The target is a bacterial DUF4143 domain-containing protein, or possibly a single domain of one.

Target sequence: MSVLEASYIVFLLPPHQRNLGKRVVKMPKLYFLDAALAASLMGIQTTTQLAIHPLRGALFETLIVSEFLKARFNAGLVSNLFFWRDNVGLEVDLLLEEPAGLMPVEIKSSATVTGDLFKGLRKWLAIAGDAARQPRLVCAAPASYQREGIDVRRWQEAAG

Starting design, a 64-residue minibinder: SEKERKLRKLERRYENSLEQLERYRRPYLRVGEDPEEVEEYARKVRKTIRDVYEARKRAIRESD

The site spans helix, strand and loop. On the target, it includes the stretch from E5 to Q17, a loop from V25 to P28, and the hydrophobic residues L30, F32, L37 and L41.

All structures and binding outcomes here were computed, and none was measured. A script chose the changes, and each mutant was built on and compared with the best design so far, called the template. The starting design had no reliable predicted position on the target.

## Y14→V + Y53→Q

Placed in the template, Y14→V + Y53→Q shifted predicted binding unfavorably. The pair removed an aromatic ring from each of the binder's two helices. Neither design docked convincingly, so contacts could not explain the loss, and neither change could be singled out. The template stayed.

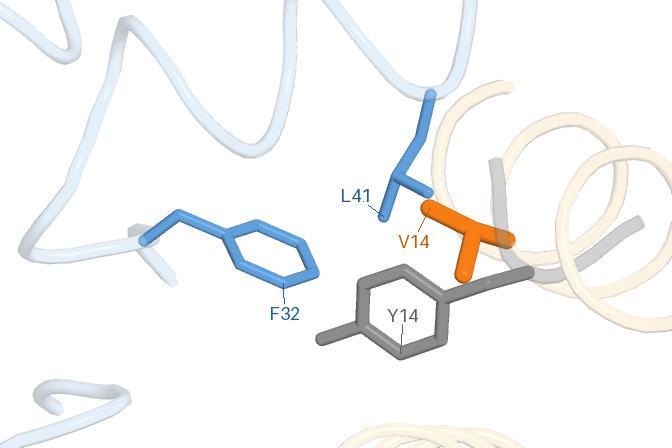
Y14→V near target F32 and L41, with the old binder overlaid on the new pose, the old side chain gray, the new one orange and target residues blue. Here and below, any dashes link polar atoms that lie close in one sampled model; the text counts only contacts that most of the models share.

## A55→E

Computed against the template, A55→E came out about flat for binding. It put a longer, acidic side chain on the second helix, but the binder's placement remained uncertain, leaving no contacts to interpret. Alanine stayed.

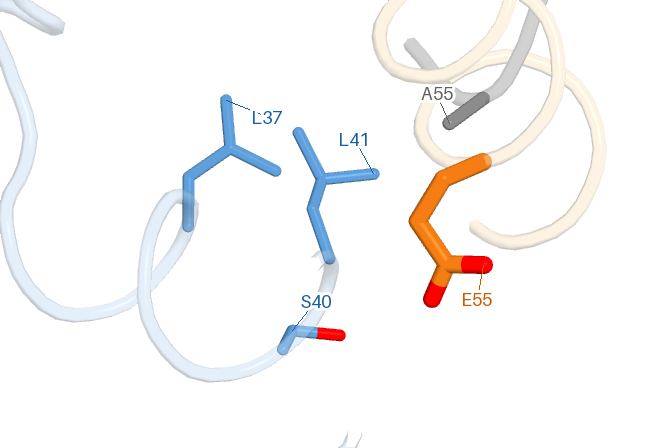
A55→E with target L37, S40 and L41.

## V52→A

Mutant V52→A had greatly enhanced predicted binding. The binder now settled into a defined position, with A52, on the second helix, lightly touching target I9, F32, L37 and L41.

Valine branches close to the backbone, while alanine carries only a methyl group. The smaller residue probably let the helix sit against this hydrophobic patch, though the earlier model was too uncertain to show a clash. This mutant became the template.

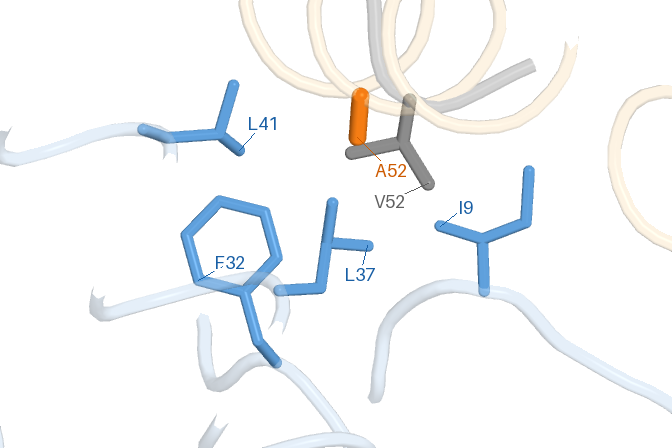
V52→A with target I9, F32, L37 and L41.

## E37→N

In the new template, E37→N moved predicted binding in the unfavorable direction. Binder E37, on the second helix, had brushed target K26 and M27, whereas asparagine reached only M27. Binder E33 gained packing against M27, but that did not compensate. Glutamate's length, or its negative charge near a lysine, may have mattered, and it was retained.

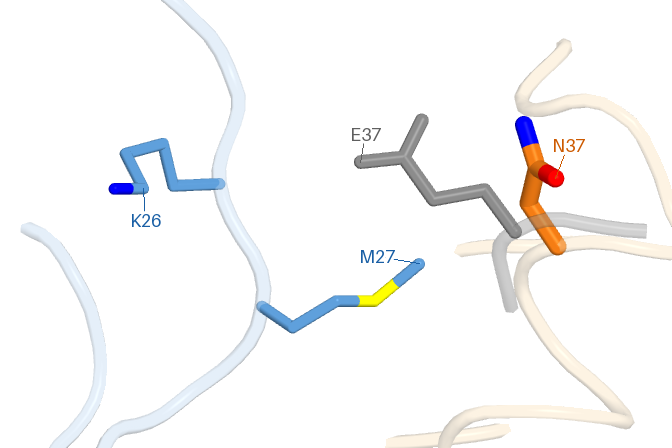
E37→N with target K26 and M27.

## E37→V

For E37→V, the computed outcome was negative for binding. Valine kept no lasting contact with target K26 or M27. Elsewhere, binder R13 traded a hydrogen bond to the backbone of target Y8 for one to that of A6.

Asparagine and valine are both uncharged and shorter than glutamate, so the two results could not separate reach from charge. E37 stayed.

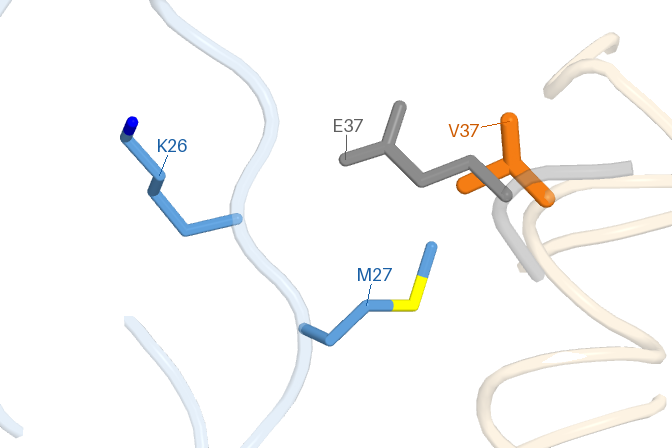
E37→V with target K26 and M27.

## R56→L

Mutant R56→L showed a large gain in predicted binding. Binder R56, one helical turn from A52, had formed a salt bridge with target D34. Leucine gave that up and packed against target I9 and L37, part of the patch that A52 touched.

An exposed salt bridge often contributes little, because water competes for both charges. Covering hydrophobic surface was probably worth more here. L56 joined A52 in the template.

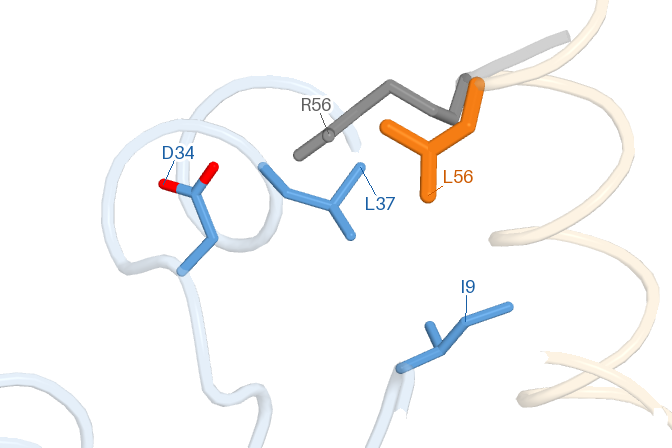
R56→L with target I9, D34 and L37.

## E33→Q

Introducing E33→Q left predicted binding about where it was. In the template, this residue in the binder's connecting loop had no persistent target contact. Glutamine, whose amide can donate hydrogen bonds, bonded to the backbone of target V25 and packed against that residue. Binder R13 also gained packing on target E5. The extra contacts brought no clear benefit, and the template was unchanged.

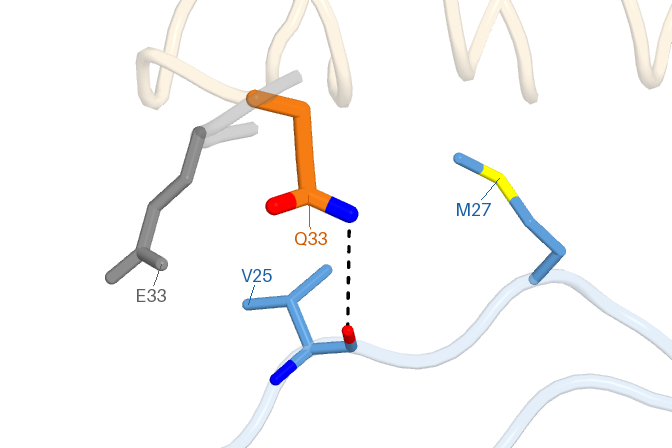
E33→Q with target V25 and M27.

## V31→R + E33→Q

The computed outcome for V31→R + E33→Q was positive for binding. At the end of the first helix, binder V31 had grazed target V25, and the longer arginine also reached Q17. Binder Q33 lightly touched target V25 and M27, without the hydrogen bond seen before.

Since E33→Q alone had been neutral, the arginine probably made the difference, either by itself or together with glutamine. Such light contacts did not fully explain the gain. Both changes entered the template.

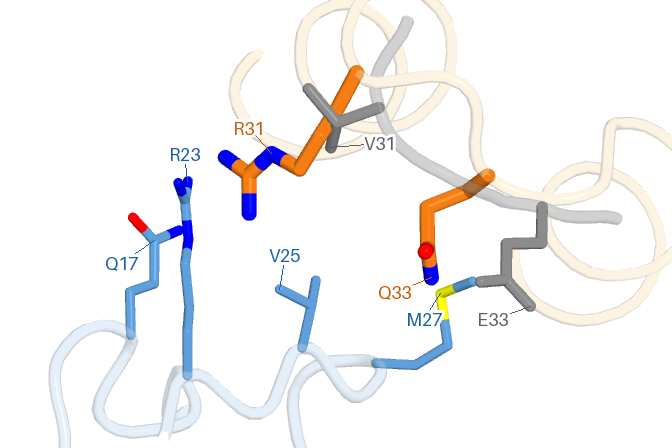
V31→R + E33→Q with target Q17, R23, V25 and M27.

## Y28→F + E37→N

Mutant Y28→F + E37→N had diminished predicted binding. Binder Y28, on the first helix, had packed along the target loop from V25 to P28 and hydrogen-bonded to the backbone of K26. Phenylalanine, which lacks the hydroxyl, kept the other packing but lost K26 entirely. Binder position 37 also lost its packing on target M27.

E37→N had already been unfavorable in an earlier template, so the cost of removing the hydroxyl remained uncertain. Neither change was kept.

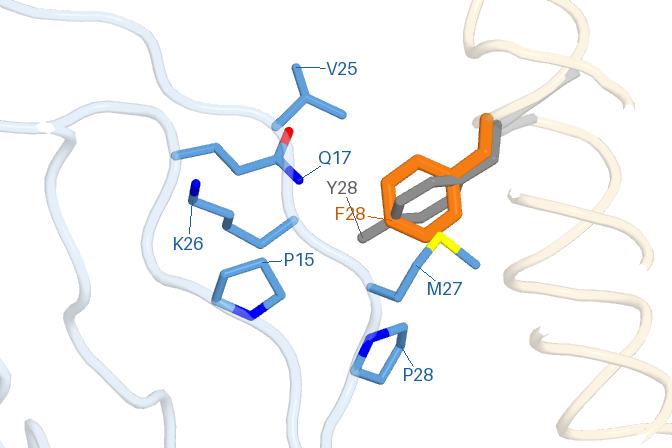
Y28→F + E37→N with target P15, Q17 and the loop from V25 to P28.

## A55→E on a later template

Placed in this template, A55→E made little difference to predicted binding. Alanine had only grazed target L41, while glutamate packed on L37 and L41 and hydrogen-bonded to S40. The cost of bringing a charge beside hydrophobic residues may have offset those contacts. Alanine stayed again.

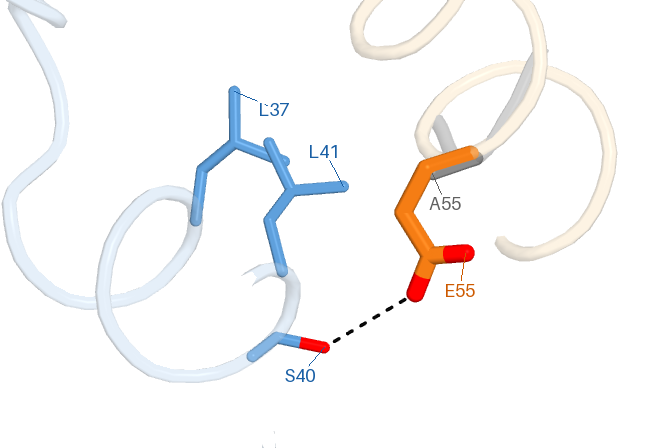
A55→E with target L37, S40 and L41.

## P27→M

Computed against the template, P27→M was roughly neutral for binding. Methionine generally suits a helix better than proline, but neither made lasting target contact from this spot on the first helix. Neighboring binder Y28 lost its packing on target K26, with no evident penalty. Proline remained.

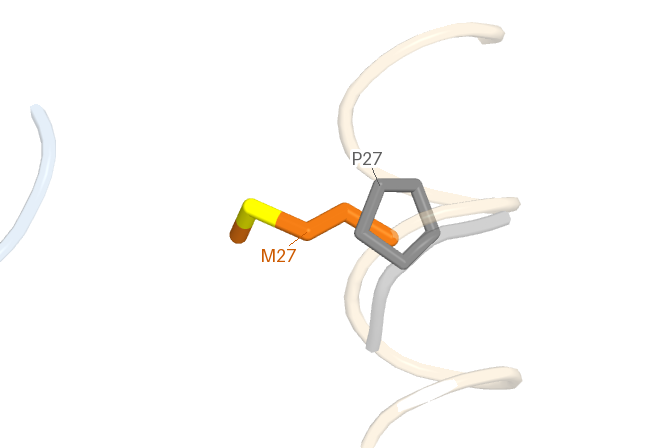
P27→M, with no target residue close enough to draw.

## K9→R + E19→A

Mutant K9→R + E19→A preserved predicted binding at about the same level. Both positions lie on the first helix, and neither had held a contact with the target. Arginine just reached target M1 and A6, while alanine stayed out of contact. Both sites appeared peripheral, and the pair was not adopted.

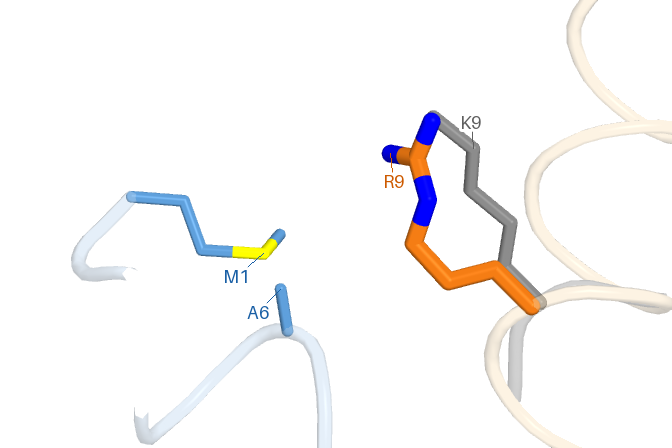
K9→R + E19→A, shown at binder position 9 with target M1 and A6.

## K9→R

On its own, K9→R also left predicted binding essentially unmoved. Arginine kept lysine's positive charge and brushed target A6, while binder R13 gained packing on target E5. This suggested that the previous pair had not concealed large opposing effects. Lysine stayed.

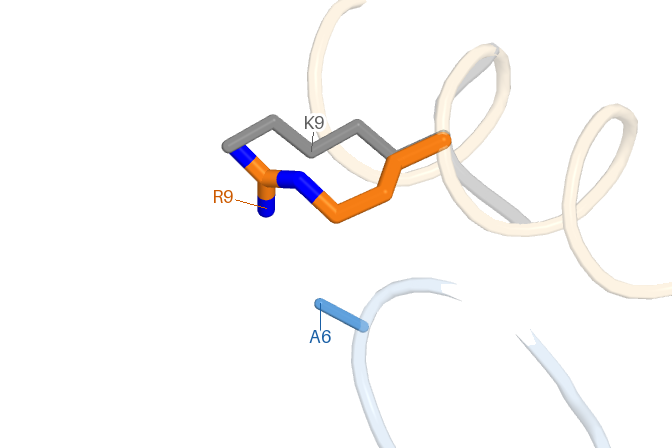
K9→R with target A6.

## R61→E

The computed result for R61→E was about flat for binding. This reversed a charge near the end of the second helix, where neither side chain held on to the target, which probably explains the tolerance. Binder E37 lost its packing on target M27 without a clear cost, so that contact alone may not account for glutamate's value at position 37. R61 was retained.

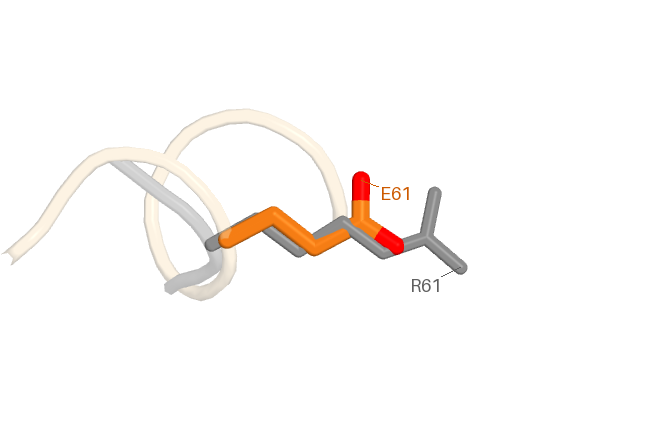
R61→E, with no target residue close enough to draw.

## Y53→W

Mutant Y53→W maintained about the same predicted binding. Binder Y53, on the second helix, had only skimmed target I9, and the larger tryptophan packed against it. With binder L56 already on I9, further coverage may have had little to offer. Tyrosine stayed.

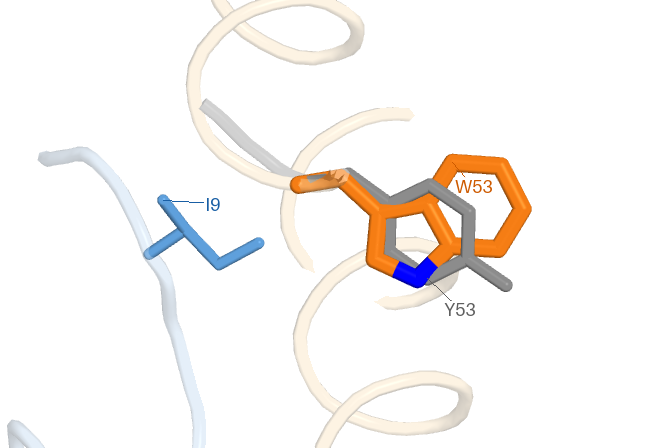
Y53→W with target I9.

## Y24→F

Placed in the template, Y24→F produced no clear shift in predicted binding. Both rings packed from the first helix against target L12, P14 and P28, and binder Q33 gained packing on target V25. The ring seemed to do the work here, with the hydroxyl dispensable. The template was kept.

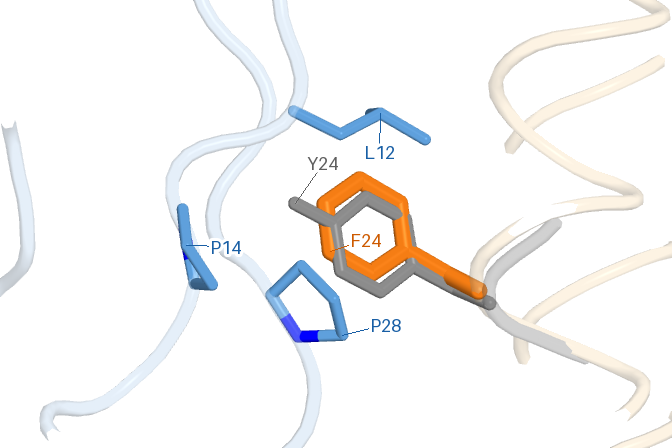
Y24→F with target L12, P14 and P28.

## The design and its target

The best design carried V31→R + E33→Q + V52→A + R56→L. Its predicted binding was far better than that of the start, and its interface was modelled with confidence.

Final sequence: SEKERKLRKLERRYENSLEQLERYRRPYLRRGQDPEEVEEYARKVRKTIRDAYEALKRAIRESD

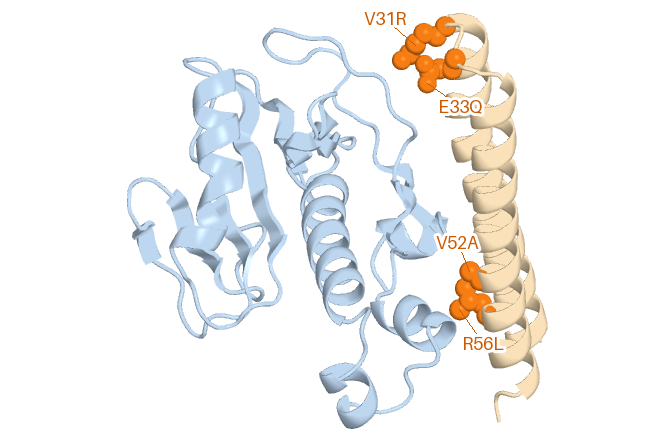
The final complex, with the target pale blue, the binder pale orange and the side chains that differ from the start as orange spheres.

Along the first helix, the model favored polar side chains able to hydrogen-bond to the target's backbone. Binder R13 bonded to E5 and Y8, N16 to S7, S17 to I9, and Q20 to V10 and L12. Binder L10 and L21 packed on target I9 and L12, respectively. None of these positions was varied, so their roles rest on the structure alone.

Around the target's P14 and its V25 to P28 loop, the model placed aromatic rings at binder positions 24, 28 and 41. Either tyrosine or phenylalanine suited 24, while the tyrosines at 28 and 41 added backbone hydrogen bonds. Binder V38 packed on target M27. The predictions also favored R31 paired with Q33, and glutamate at 37 over the shorter, uncharged residues tried.

On the second helix, binder V45, T48 and I49 covered target L30, F32 and V10. The strongest predicted preferences lay just beyond them, at the patch around target I9 and L37: a small side chain at binder position 52 and a hydrophobic one at 56. The predictions argued against valine at 52 and arginine at 56, despite its salt bridge, and gave little reward for extra contacts from positions 9, 53 and 55.